Engineer: The target is DNA polymerase III subunit delta from Rhodobacterales: MQDILSLLHTLKRPRLLIRAARIGAQDYQRTAHLPRLLGYGALPRTGPALMRLMEIEAELNARREASDAGYSIARHVELLVAMMGEARVLRSAGQT

The starting nanobody, numbered sequentially along its chain, is: EVQLLESGGGLVQPGGSLRLSCAASGFPFSSDFMSWVRQAPGKGPEWVSGIDIVLGITYYADSVQGRFTISRDNSKNTLYLQMNSLRAEDTAVYYCARVDTDNFFGPPEEDDYLSRGQGTLVTVSS

This is the structural model for those sequences.
């Protein structure tokens, strides 16, 4: 799972989105947030959850860059919030 | 008008400890990121540690991991750096810095610093 954290360390997004996601991540709850984002009945473990969130987020970010009419800022922030919440847990598990 | 004032530096023997303080004003302390940066004589700035004020996530350079601890007191708008097991190579002027970053996760890049204080000198010597 350290490879996932390395990928996240290179990730850049507009400062407004990063700031909004940081604020939302304080209130992140896996049981409330992940079903809306991933559609799973059973919650995946942190690593698999983070990988899928990153895939979905990358697609949504591409829509933002293309000015796609289907782009939703609210959904983008929600994805980033969940990614930060899962990354925080994963980092804690992997720290010495 | 942002103001950052570092204090707590001084002369200490190798293996010793110091706690640096940074009093912040002129901005919401819930800014994105705060860091400690140091500059040894004749060298460029080196990032030491950072904290995401909102999330409370801490980051450390490899050179200080396990020896230094960054923390904050929101009621006093103050950032701290507890430095333990000090070595001669830690001798530097230490600055606290306010950072505005587009990085999702991890330490800021050199060009992300908005402001820093005047610094406080830490000298580690026998």
């Amino acid at each position: 799972m350290q490879d996932i954290l390395s990928l996240l360390h290179t990730l850049k997004r507009p400062r407004l989105l990063i700031r909004a996601a940081r604020i939302g991540a304080q209130d992140y709850q896996r049981t409330a947030h992940l079903p809306r984002l991933l559609g799973y009945g059973a919650l995946p473990r942190t690593g698999p959850a983070l990988m899928r969130l990153m895939e979905i987020e990358a697609e949504l970010n591409a829509r933002r860059e293309a000015s796609d009419a289907g782009y939703s800022i609210a959904r983008h922030v929600e994805l980033l919030v969940a990614m930060m919440g899962e990354a925080r847990v994963l980092r804690s598990a992997g720290q010495t | 008008e942002v103001q950052l004032l570092e204090s707590g530096g001084g002369l200490v023997q190798p293996g010793g400890s110091l706690r640096l303080s940074c009093a912040a004003s002129g901005f919401p302390f819930s800014s994105d990121f705060m860091s400690w940066v140091r500059q040894a004589p004749g060298k460029g700035p080196e990032w030491v540690s950072g904290i995401d004020i909102v999330l409370g996530i801490t980051y450390y350079a490899d050179s200080v991991q396990g020896r230094f601890t960054i923390s904050r007191d929101n009621s006093k708008n103050t950032l701290y750096l507890q430095m333990n097991s000090l070595r001669a190579e830690d001798t530097a002027v230490y600055y606290c810095a306010r950072v505005d970053t587009d990085n999702f996760f991890g330490p800021p890049e050199e060009d992300d610093y908005l402001s820093r204080g005047q610094g406080t000198l830490v000298t580690v010597s026998s």

Analyst: All structures and outcomes here are computed predictions, untested by experiment.

Engineer: Does binding get worse or better with the binder change I57T?

Analyst: Worse, most likely. I57 in CDR2 rests against the target's R88 and R91, and the variant has no reliable pose. The smaller, more polar threonine may cover those arginine stems less well.

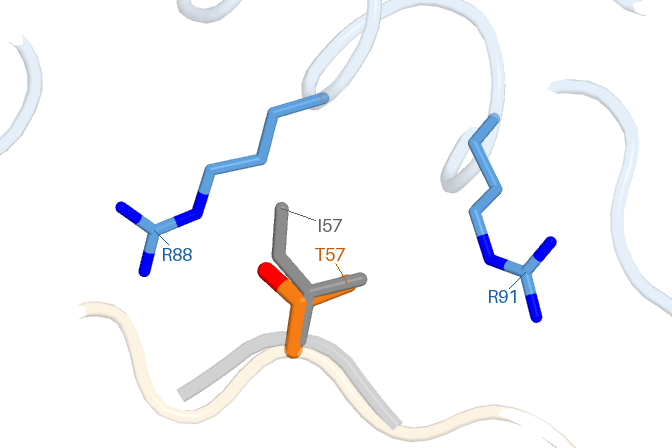
I57T laid onto the parent pose, with the old side chain gray, the new one orange and target R88 and R91 blue. The close-ups each come from a single predicted structure, whose polar contacts are dashed; the description keeps to bonds found in a majority of the models.

Engineer: Would F104V outcompete the parent sequence for the target?

Analyst: No, plausibly it would lose. F104 in CDR3 nestles among target L8, L11, I18, L80, M83 and M84, and shares a backbone hydrogen bond with L11. Valine leaves the placement uncertain and is probably too small for this hydrophobic pocket.

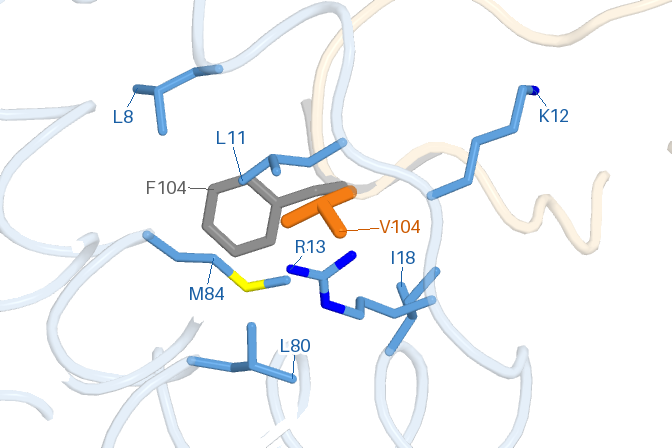
F104V with target L8, L11, I18, L80 and M84.

Engineer: Is D32E+D100W likely to strengthen binding?

Analyst: No, it probably weakens it. D32 in CDR1 and D100 in CDR3 both form salt bridges with target R19, and D100 also lies against target R15. No dependable pose emerges. Trading an acid for a bulky ring may hurt, but neither change is tested alone.

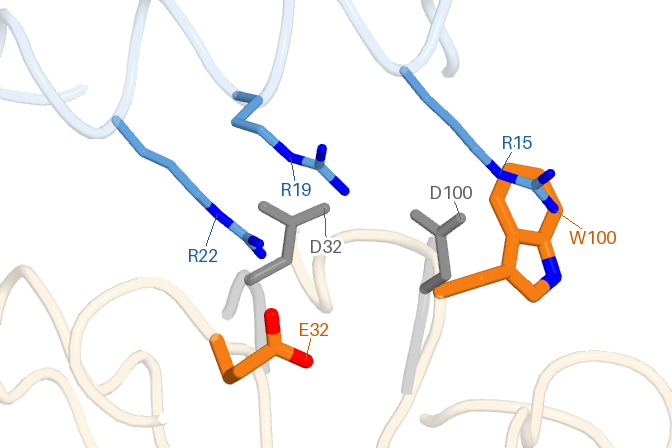
D32E+D100W laid onto the parent pose, with target R15, R19 and R22.

Engineer: How would binding shift if the binder took on N103G?

Analyst: It would likely weaken. Glycine removes the CDR3 side chain that hydrogen-bonds to target K12, and the variant cannot be placed with confidence. It may also loosen the loop beside the binder's F104.

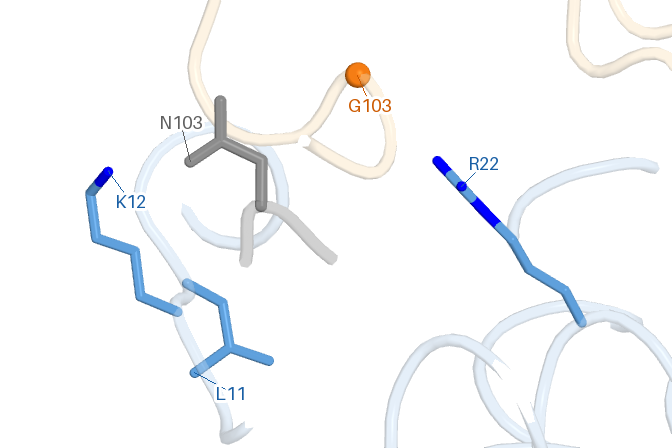
N103G laid onto the parent pose, with target L11, K12 and R22.

Engineer: Is binding worse or better with L55M?

Analyst: Better, most likely, so this becomes the parent sequence. In CDR2, leucine touches target A25 and makes a backbone hydrogen bond to R88; methionine instead lies against target A87 and R88, perhaps because its flexible chain suits that helix. Binder S31 gains target I23, and binder V54 trades target Q26 for a backbone hydrogen bond to R88. The binder loses its D32 salt bridge and I57's contact with target R88.

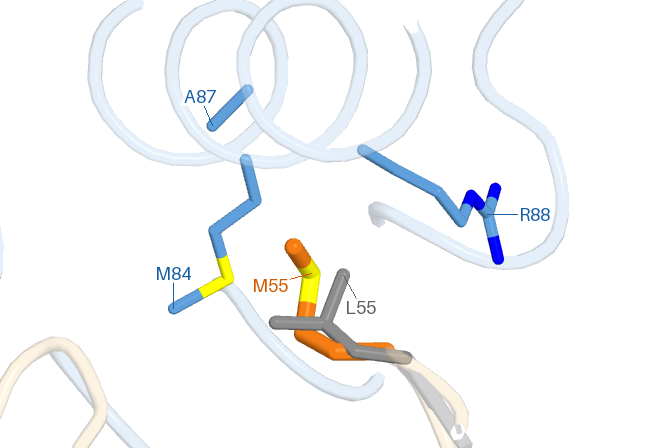
L55M, with the old binder laid onto the new pose, beside target M84, A87 and R88.

Engineer: Would D102Y outcompete this parent sequence?

Analyst: No, plausibly it would lose by a wide margin. D102 in CDR3 forms a salt bridge with target K12 and pairs backbones with target R13. Tyrosine yields no trustworthy pose, so its ring may fit poorly there.

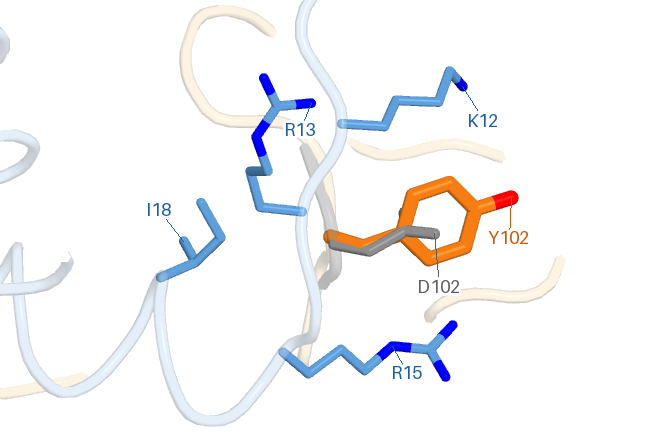
D102Y with target K12, R13, R15 and I18.

Engineer: Is I53P likely to strengthen binding?

Analyst: Yes, likely, and it is carried forward. I53 only grazes target R22, whereas proline sits against it and may stiffen CDR2. Binder V54 moves from target R22 to M84, binder M55 reaches target R91, and binder Y59 hydrogen-bonds to target H9. Binder D52 gives up its salt bridge to R22.

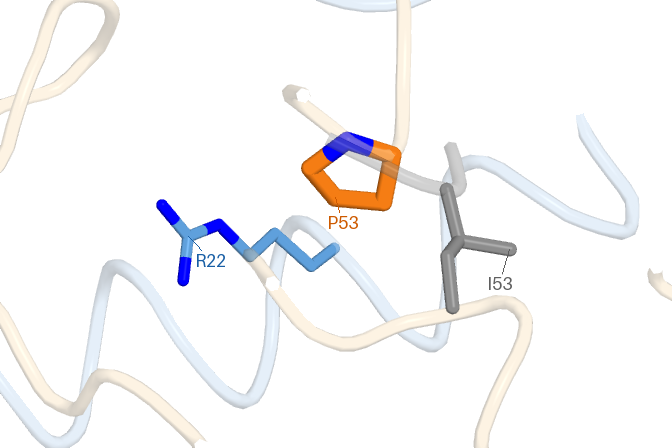
I53P with target R22.

Engineer: How would binding shift with F104V on this parent sequence?

Analyst: It would likely weaken again. Valine keeps the backbone hydrogen bond and touches target L11, R13 and I18, but no longer reaches L8, L80, M83 or M84. That suggests filling the pocket matters.

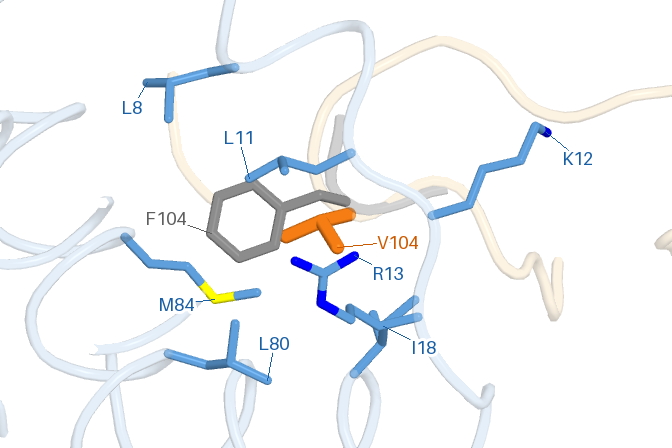
F104V with target L8, L11, R13, I18, L80 and M84.

Engineer: Does F105Y make binding worse or better?

Analyst: Worse, most likely. This CDR3 ring keeps target L8 and H9 but leaves M84 and A87 for L5. The hydroxyl may be unwelcome on that nonpolar surface. Binder Y59 also loses target H9, although binder F33 and V54 gain contact with target R22.

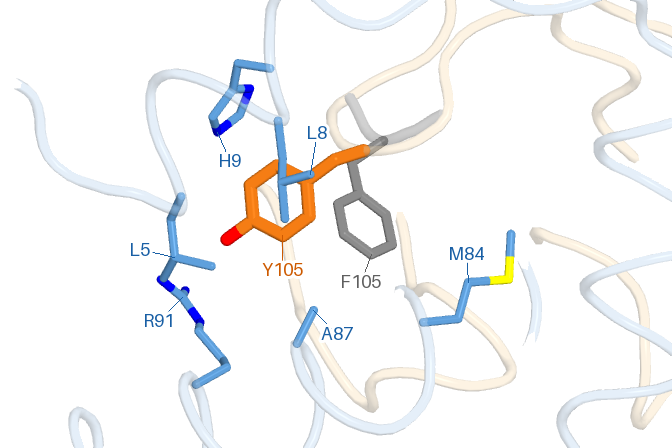
F105Y with target L5, L8, H9, M84 and A87.

Engineer: Would Y59A outcompete the parent sequence?

Analyst: No, plausibly it would lose badly. Y59 in CDR2 both leans on target H9 and hydrogen-bonds to it. Alanine presumably can do neither, and the pose becomes uncertain.

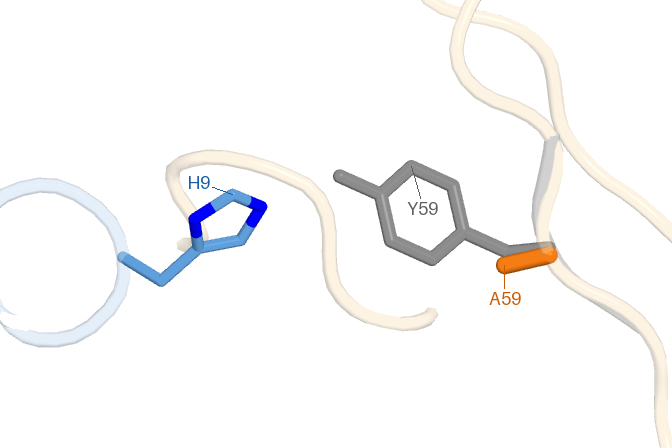
Y59A laid onto the parent pose, with target H9.

Engineer: Is D102Q+D111G likely to strengthen binding?

Analyst: Yes, likely, and both CDR3 changes join the parent sequence. Glutamine keeps the backbone pairing with target R13 and lies along R13 and R15, giving up the K12 salt bridge. Glycine drops D111's salt bridge to target R15. Those two bridges appear dispensable, but the credit cannot be assigned to either change.

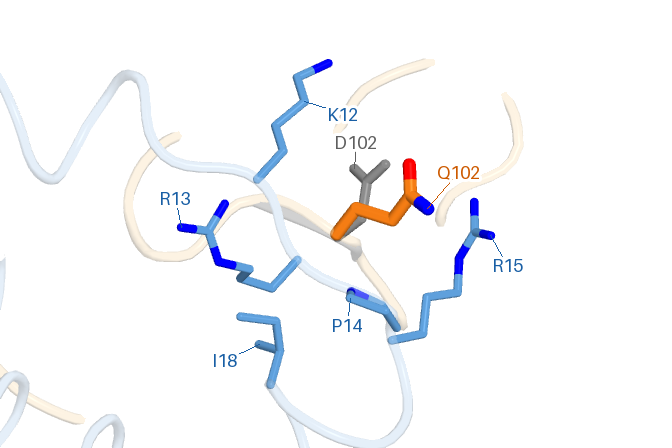
D102Q with target K12, R13 and R15.

Engineer: How would binding shift with T101A?

Analyst: It would likely weaken sharply. T101 in CDR3 only brushes target R15, I18 and R22, and alanine still brushes the first two. Binder F104 loses target I18, but the contacts hardly explain so large a drop. Threonine may support the loop's shape.

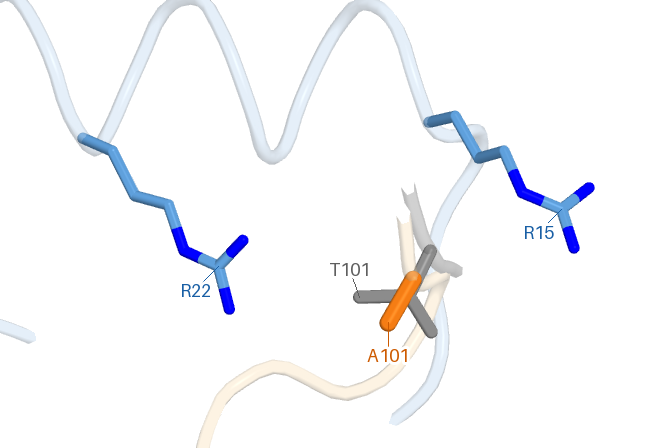
T101A with target R15 and R22.

Engineer: Is binding worse or better with G106T?

Analyst: Far worse, most likely. G106 scarcely meets target H9, and threonine gives no reliable placement. CDR3 may need glycine's small size or backbone freedom here.

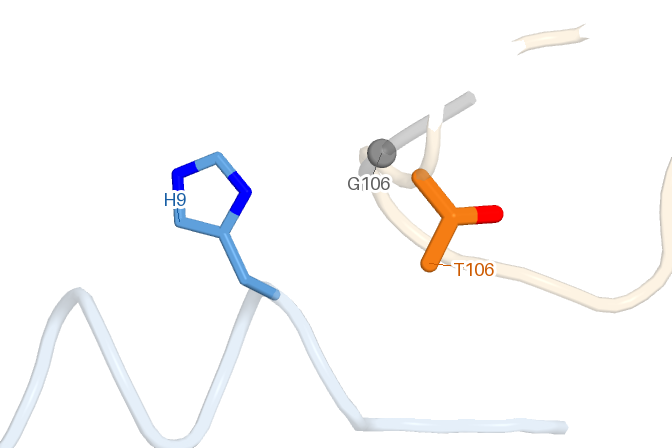
G106T with target H9.

Engineer: Would M55L+I57L outcompete the parent sequence?

Analyst: Plausibly not; they look evenly matched, so the parent sequence stays. L55 still covers target A87, R88 and R91, though without methionine's backbone hydrogen bond to R91, and L57 meets R91 as isoleucine does. In this setting, similar nonpolar side chains seem to serve equally well.

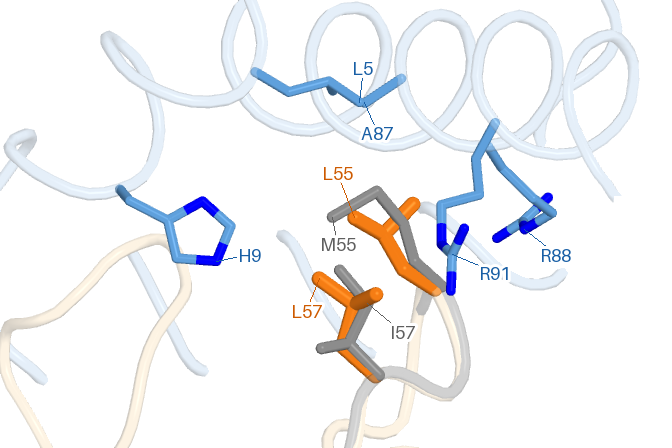
M55L+I57L with target A87, R88 and R91.

Engineer: Is F33Y+I57T likely to strengthen binding?

Analyst: No, probably neutral, and neither is kept. In CDR1, tyrosine rests on target R22, which phenylalanine only skims. T57 replaces nonpolar contact with a hydrogen bond to target R91. I57T alone fares worse on the starting sequence, so either F33Y or the intervening changes may compensate.

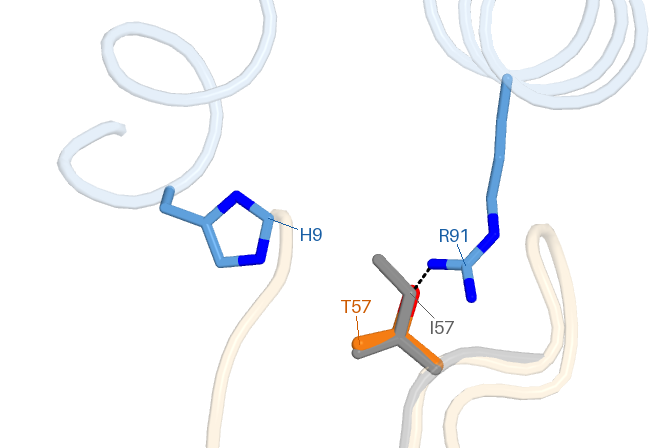
I57T with target H9 and R91.

Engineer: How would binding shift with F33D+G106Q?

Analyst: It would likely weaken greatly. D33 gains a salt bridge with target R22, and position 106 now grazes R22 instead of H9. The pose shifts, and binder S30, S31 and P53 lose their contacts with target Q26, I23 and R22, respectively. Losing glycine may be the cause, as with G106T, but this pair cannot isolate it.

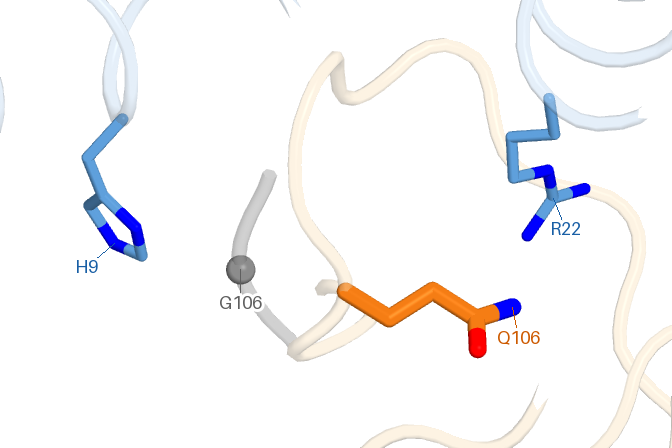
G106Q with target H9 and R22.

Engineer: Which design is best overall?

Analyst: The one carrying I53P+L55M+D102Q+D111G, predicted to bind far better than the start, with moderate confidence in its interface: EVQLLESGGGLVQPGGSLRLSCAASGFPFSSDFMSWVRQAPGKGPEWVSGIDPVMGITYYADSVQGRFTISRDNSKNTLYLQMNSLRAEDTAVYYCARVDTQNFFGPPEEGDYLSRGQGTLVTVSS

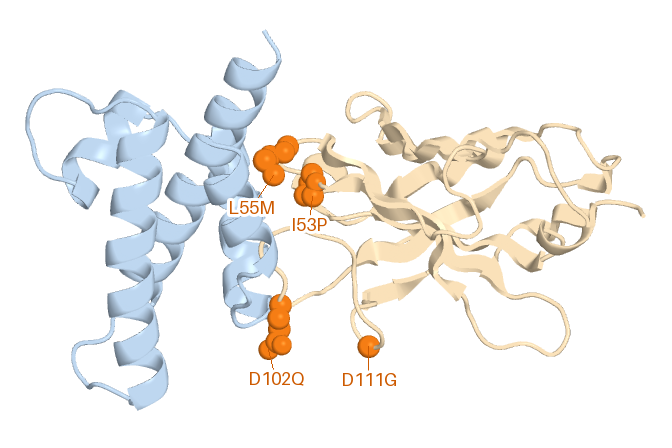
The final complex, with the target pale blue, the binder pale orange and the changed side chains as orange spheres.

Engineer: What does this target want from a binder?

Analyst: The predictions favor phenylalanines at binder positions 104 and 105 for the hydrophobic patch around target L8 and M84, and tyrosine at 59 for target H9. In CDR2 they favor proline at 53 against target R22, and nonpolar chains at 55 and 57 along the target's A87, R88 and R91. In CDR3, glutamine at 102, paired with glycine at 111, suits the target's R13 and R15, while binder D100, E109 and D112 form salt bridges with target R19, K12 and R15, respectively.

They also favor keeping the binder's T101, N103 and G106, even though T101 and G106 hardly touch the target. They argue against shrinking 59 or 104, adding a hydroxyl at 105, or putting a bulky ring at 102.